# A nanobody against a molybdopterin synthase sulfur carrier subunit

This site posed a problem of mixed chemistry. The target, the molybdopterin synthase sulfur carrier subunit from Piscirickettsiaceae, presented aromatic and aliphatic side chains beside a polar patch of lysines and histidines, along with a glycine-tipped tail that offered mostly backbone. A nanobody covering it had to meet all of these surfaces at once.

Target sequence: MSKVTVKLFASLMQYLPINSTKHHGFDYDITKNPTVGYLIDDLKLPRNVIHIVLLNGVYLDAETRDQKVLTDGDVLGFWPPVAGG

Starting nanobody: EVQLVESGGGVVQPGRSLRLSCAASGFTLSDDDMHWVRQAPGKGLEWIGNIDTEGDLDYNPSLKSLVTISRDDSTNTLYLQMNSLRAEDTAIYYCARENLGDDGGNYENATISWGKGTLVTVSS

Computed backbone of the complex, before any changes:
Amino acid sequence: MSKVTVKLFASLMQYLPINSTKHHGFDYDITKNPTVGYLIDDLKLPRNVIHIVLLNGVYLDAETRDQKVLTDGDVLGFWPPVAGG
Amino acid sequence: EVQLVESGGGVVQPGRSLRLSCAASGFTLSDDDMHWVRQAPGKGLEWIGNIDTEGDLDYNPSLKSLVTISRDDSTNTLYLQMNSLRAEDTAIYYCARENLGDDGGNYENATISWGKGTLVTVSS
Repeated sequence: MSKVTVKLFASLMQYLPINSTKHHGFDYDITKNPTVGYLIDDLKLPRNVIHIVLLNGVYLDAETRDQKVLTDGDVLGFWPPVAGG
Repeated sequence: EVQLVESGGGVVQPGRSLRLSCAASGFTLSDDDMHWVRQAPGKGLEWIGNIDTEGDLDYNPSLKSLVTISRDDSTNTLYLQMNSLRAEDTAIYYCARENLGDDGGNYENATISWGKGTLVTVSS
């Protein structure tokens, strides 16, 4: 089974599945080789809250991220806008 | 007032090691998830890793062999040890506070705040 680890941070953690066993994350099935954009829509993540998207720790540019194809073992992180400072 | 002040940056030669510090005030470091991130000139952000409230570490897999995150609760200071530095490690390094709130898993009040950063230049 092909999967990616999806991590949600700060206020985005409210969208974690109820039965998540990991602090920030959960496994997502990618047998169909989805794109990042497909995953965002499938999980119903709020695009107006997503600011930073990291694939294997590396920033994906907002203009091109939707077309990025996910592969087995990827770690995909979603961060909201920075508060404070 | 919550503050994060990174220090320890500077110009270093390739192959050398460098330790960065993040002095926190206005909150207790061990109460929040703390992160290191960096941004190279003209590039997007890159997450380095974090230490959670339990002291458990998680790292960017591509950097795991090169970095170590630690925390000194007695001085309220977060550290990033970097080894075998390369030109591509040239970046501004930020520490970040992830305050998760205490709303029983609600997280709607959770916030992230970052320091001003410290510049590391690896000269080749």

All structures and outcomes described here came from computation, and none was measured in an experiment. Residues are numbered sequentially along each chain, without an antibody numbering scheme.

In the starting model, the binder's framework residues L45 and W47 formed backbone hydrogen bonds with target Y59 and G57. Binder H35, in CDR1, lay against target F9 and W79, while D58 in CDR2 paired with target K7. CDR3 reached from target A10, M13 and Q14 to the tail at A83. Each round mutated the parent sequence, meaning the best design up to that point.

## The histidine patch and the CDR3 surface

Round 1, D52→Y/L100→Y/E108→Q, gave a better predicted binder. In CDR2, D52 had lacked a steady partner, whereas Y52 hydrogen-bonded to target K7 and rested against H23. In CDR3, Y100 kept the leucine's contact with target M13 and added packing and a hydrogen bond with H24. Tyrosine plausibly suited this patch by combining a broad ring with a polar tip. Binder position 108 only grazed target S11 and Q14, before and after.

Nearby, binder E54 gained a hydrogen bond to target H23 and binder D56 a salt bridge to target K22, while binder D33 and E98 lost their hydrogen bonds to the histidines. All three mutations were carried forward.

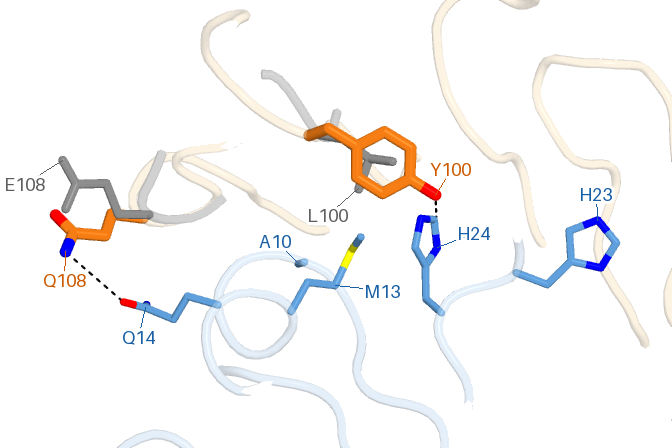
L100→Y and E108→Q, with old side chains in gray, new ones in orange, and target A10, M13, Q14, H23 and H24 in blue. In every panel, a dashed line is a polar contact in that particular model; the discussion ignores those that don't recur across predictions.

In round 2, D58→Y/T111→Y/I112→Y was predicted to destabilize the complex severely. The variant could not be placed reliably on the target, so its contacts were unknown. In the parent sequence, D58 had formed a salt bridge with target K7, T111 had skimmed target A10, and I112 had nestled among target A10, W79, P80 and V82. Loss of the charge pair or crowding by the new rings may have been responsible. The mutations were dropped.

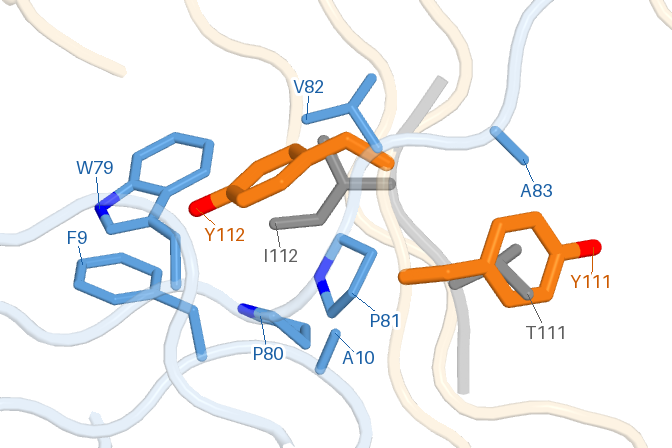
I112→Y and T111→Y, with the variant laid onto the earlier design's pose, near target F9, A10, W79 and P80 through A83.

Round 3, D33→A/D56→P/Y107→F, produced a poorer predicted binder and was set aside. Proline gave up the salt bridge from D56 to target K22, as well as its hydrogen bond and packing with H23. In CDR1, A33 lost a marginal contact with target H24, while in CDR3, F107 still covered target M13 and Q14. Binder E54 also lost its hydrogen bond to target H23, and binder Y100 its packing on target H24. The losses clustered at the polar patch, suggesting that the cost arose there.

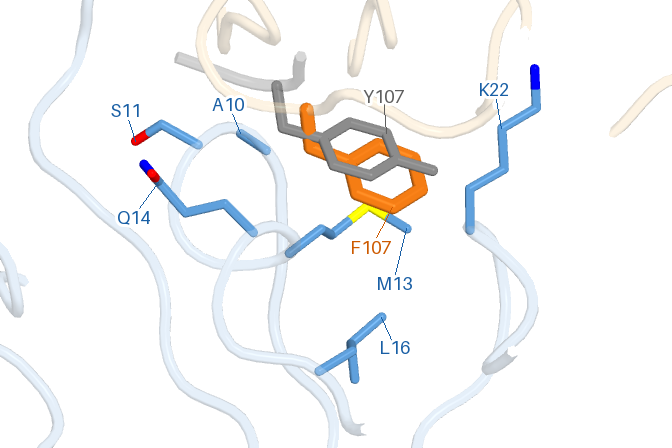
Y107→F, shown with target A10, S11, M13, Q14, L16 and K22.

With N109→G/A110→G, the round 4 design was expected to be a stronger binder. Locally, these CDR3 mutations added nothing: position 109 had no lasting contact in either form, and G110 only brushed target A10 and S11, where alanine had packed against A10. The gains appeared farther along the binder. Framework W114 formed backbone hydrogen bonds with target A83 and G85, and framework K116 settled against target G85. Glycine permits backbone angles that other residues disfavor, which may have let this stretch align with the target's tail. This design became the parent sequence.

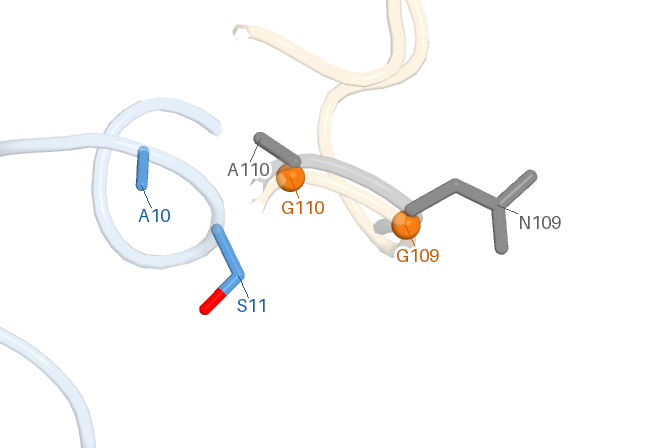
A110→G and N109→G beside target A10 and S11.

Round 5 introduced D56→E/T111→D, which was predicted to destabilize the complex and was not kept. E56 reproduced the aspartate's interactions with target K22 and H23, and D111 remained at the fringe of target A10. The contacts did not explain the decline.

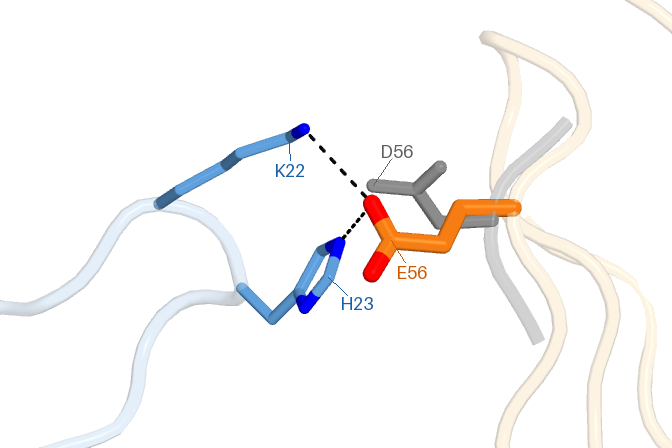
D56→E with target K22 and H23.

## CDR3 along the helix and the nonpolar patch

The round 6 variant, G110→R/T111→A/I112→L, was a much poorer predicted binder. R110 gained packing on target A10 and M13 and a backbone hydrogen bond to S11, A111 stayed peripheral, and L112 retained the isoleucine's partners. Elsewhere, however, binder Y52 traded its hydrogen bond with target K7 for one with H24, and binder D56 lost its salt bridge to target K22. The altered CDR3 may have shifted the binder at the expense of CDR2. The parent sequence stood.

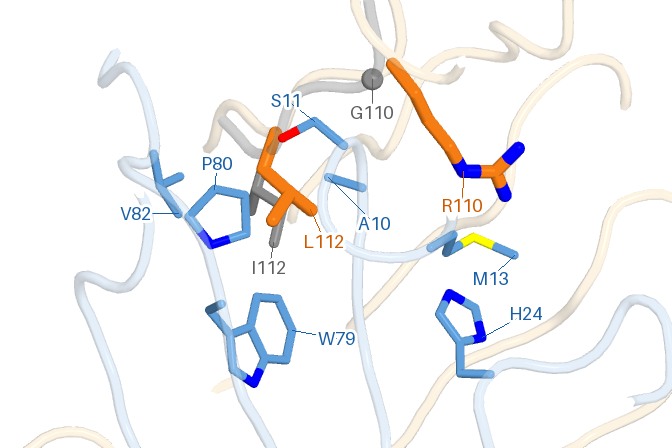
I112→L and G110→R among target A10, S11, M13, H24, W79, P80 and V82.

Round 7, E98→D/Y100→A/I112→T, was expected to yield a far weaker binder and was discarded. Each of these CDR3 side chains became smaller. D98 still touched target F9 and hydrogen-bonded to the backbone of A10, but no longer packed against that alanine. A100 retained target M13 and lost H24. T112 held on to target W79 and the A83 backbone while losing A10, P80 and V82, and binder W114 lost its backbone bonds to the tail. A smaller, polar threonine probably filled the nonpolar patch less well, though its share of the damage could not be separated.

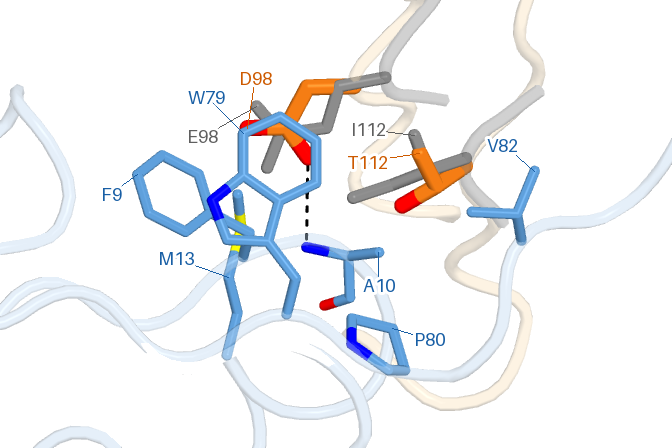
I112→T and E98→D with target F9, A10, M13, W79, P80 and V82.

Y100→R/G110→K, in round 8, made a poorer predicted binder. K110 reached target A10 and M13 and bonded to the S11 backbone, much as arginine had at that position. R100, though, made only glancing contact with target H24, in place of the tyrosine's hydrogen bond and its packing across M13 and H24. The new contacts apparently did not make up for the missing ring, and added positive charge may have been unwelcome near the target's lysines. Neither mutation was retained.

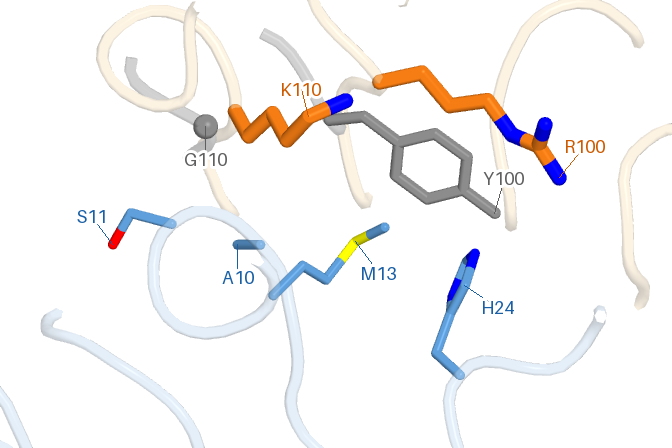
G110→K and Y100→R near target A10, S11, M13 and H24.

## CDR2, the lysines and the neighboring helix

Round 9 applied Y52→D/Y100→L/Q108→E, which was predicted to destabilize the complex greatly. This undid round 1 while leaving the CDR3 glycines in place. D52 lost touch with target K7 and H23, L100 only skirted target A10, M13 and H24, and E108 stayed marginal. Binder E54 and D56 also lost their polar bonds to the target's K22 and H23 patch. New hydrogen bonds from binder D33 and E98 to target H24 evidently did not compensate, and the parent sequence was unchanged.

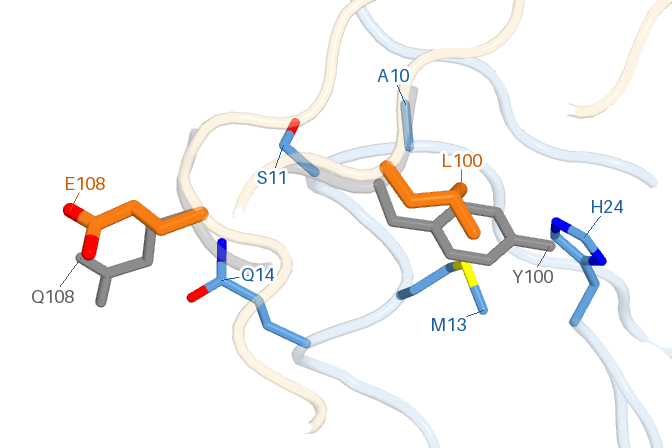
Y100→L and Q108→E with target A10, S11, M13, Q14 and H24.

Round 10 applied S30→R/E54→D/D58→E, which was predicted to stabilize the complex. The shorter D54 exchanged a hydrogen bond with target H23 for a salt bridge with K22, joining binder D56 at that lysine. The longer E58 preserved the salt bridge to target K7, and position 30 in CDR1 had no steady contact as either serine or arginine. Better charge pairing around target K22 was a plausible cause, although no mutation was tested alone. All three entered the parent sequence.

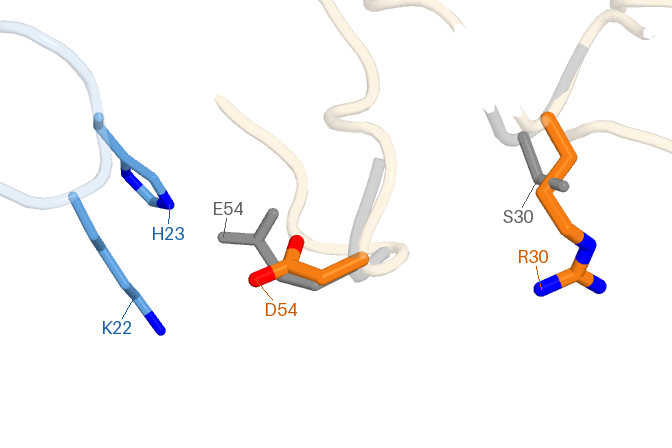
E54→D and S30→R, shown with target K22 and H23.

After Y52→D/Y100→L/G110→A in round 11, the design was expected to be a much weaker binder. A110 packed against target A10 and S11, but D52 had no steady partner and L100 kept only a faint contact with target M13. Binder D54 and D56 lost their salt bridges to target K22 despite being unchanged themselves. The variant was dropped.

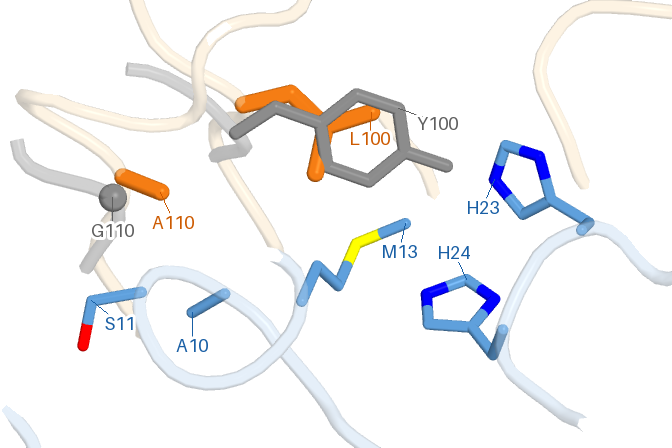
Y100→L and G110→A beside target A10, S11, M13, H23 and H24.

Round 12 repeated Y52→D/Y100→L/Q108→E on the newer parent sequence and gave a far poorer predicted binder. The tyrosines' contacts with target K7, H23 and H24 disappeared, while position 108 remained at the edge of the site. Binder D54 parted from target K22, and binder D56 from target H23. The rearranged CDR2 acids thus did not appear to make the round 1 set dispensable, and the parent sequence was kept.

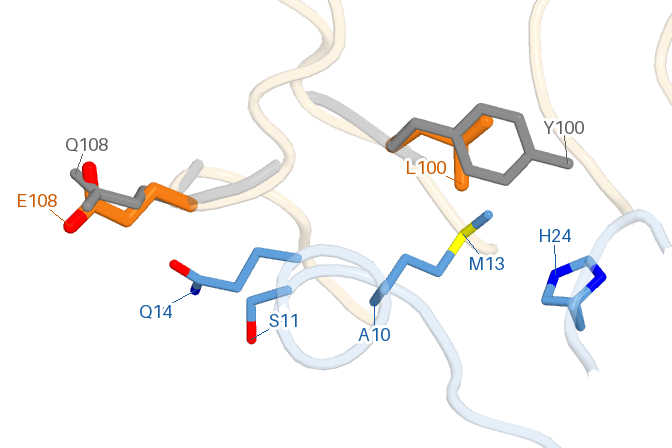
Y100→L and Q108→E near target A10, S11, M13, Q14 and H24.

In round 13, Y52→R/T111→L was predicted to destabilize the complex sharply and was not adopted. No dependable binding arrangement emerged. Arginine would have placed a positive charge where Y52 had hydrogen-bonded to target K7, so repulsion was possible. A cost from the bulkier L111, where threonine had only grazed target A10, could not be excluded.

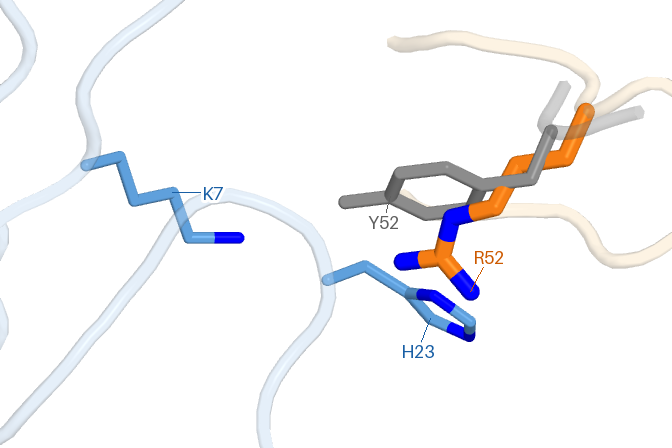
Y52→R with target K7 and H23.

The round 14 design, D56→N/Y107→G, was expected to be a far weaker binder. Asparagine resembles aspartate in shape but lacks its charge, and N56 lost the salt bridge to target K22 and scarcely reached H23. Binder D54 let go of that lysine too. In CDR3, glycine removed the ring that had covered target M13 and Q14. Either region could have accounted for the decline, and both mutations were left behind.

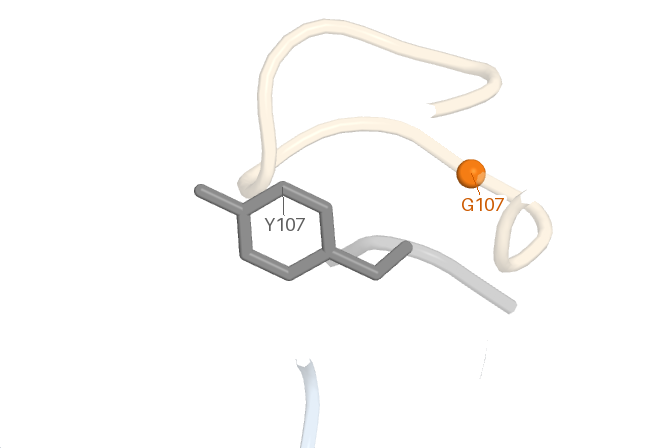
Y107→G, with the old binder laid onto the new pose and no target residue close enough to be drawn.

Y52→F/Y107→D/S113→T, in round 15, resulted in a much poorer predicted binder. F52 lay against target H23 and H24 but had no hydroxyl to bond with K7. D107 lost target M13 and Q14, as glycine had. At the end of CDR3, T113 only brushed target A83 and G84, where serine had packed against A83. Binder W114 also lost its backbone bond to target G85, and binder L45 its packing on target I52. With several regions disturbed, no single cause stood out. The parent sequence remained.

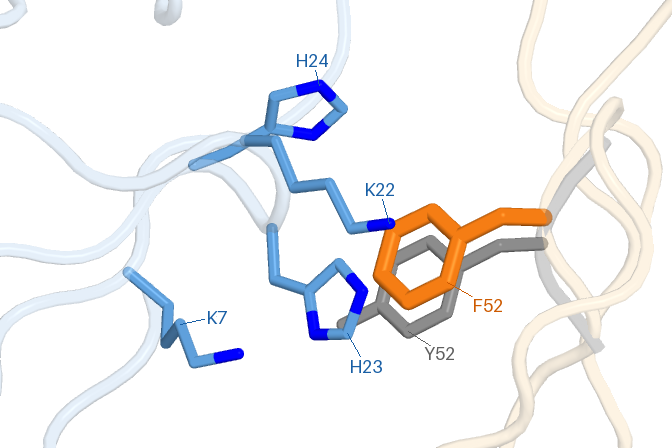
Y52→F among target K7, K22, H23 and H24.

Round 16, Y52→D/Q108→E, was predicted to destabilize the complex greatly, even with Y100 retained. D52 again lost target K7 and H23, and binder D54 and D56 lost their salt bridges to target K22. Because the marginal contacts at position 108 did not change, position 52 was the likelier cause, although a charge effect from E108 remained possible. Every round that restored D52 had disturbed the contacts of the neighboring acids, suggesting that the tyrosine helped to position CDR2. The variant was not kept.

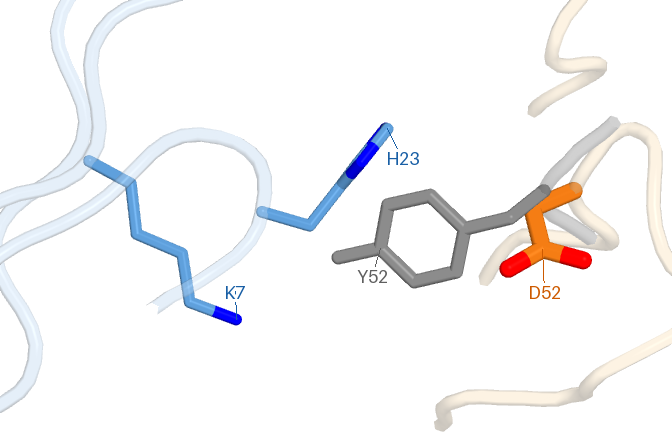
Y52→D beside target K7 and H23.

## The whole interface

The best design overall came from round 10 and combined the mutations of rounds 1, 4 and 10. It was a far better predicted binder than the starting nanobody, and its interface was modelled with confidence.

Final nanobody: EVQLVESGGGVVQPGRSLRLSCAASGFTLRDDDMHWVRQAPGKGLEWIGNIYTDGDLEYNPSLKSLVTISRDDSTNTLYLQMNSLRAEDTAIYYCARENYGDDGGNYQGGTISWGKGTLVTVSS

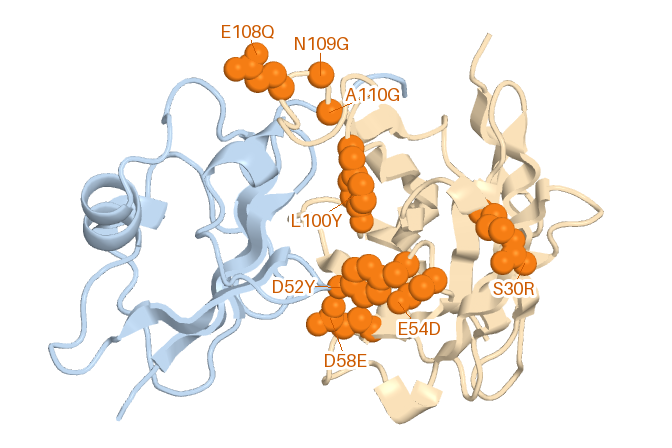
The whole final complex, with the target in pale blue, the binder in pale orange, and side chains that differ from the start as orange spheres.

At the polar patch, the predictions favored a tyrosine accompanied by acids: binder Y52 spanning target K7 and H23, binder D54 and D56 around target K22, and binder E58 at target K7. Along the helix, they favored aromatic rings at binder positions 100 and 107, covering target M13, Q14 and nearby H24. On the nonpolar surface, the preferred design set binder E98 against target F9 and A10, and binder I112 among target A10, W79, P80 and V82. Backbone pairing completed the interface, through binder L45 and W47 at the target's strand and binder I112 and W114 at its tail. Glycines at binder positions 109 and 110 appeared to extend the pairing with the tail.

The predictions disfavored variants that replaced the binder's Y52 or Y100, removed the ring at 107 or the charge at 56, exchanged I112, or enlarged G110. These mutations always came in groups, so each individual preference remained an inference. Added local contacts were not enough in themselves: the favored designs engaged the target's lysines, helix and tail together.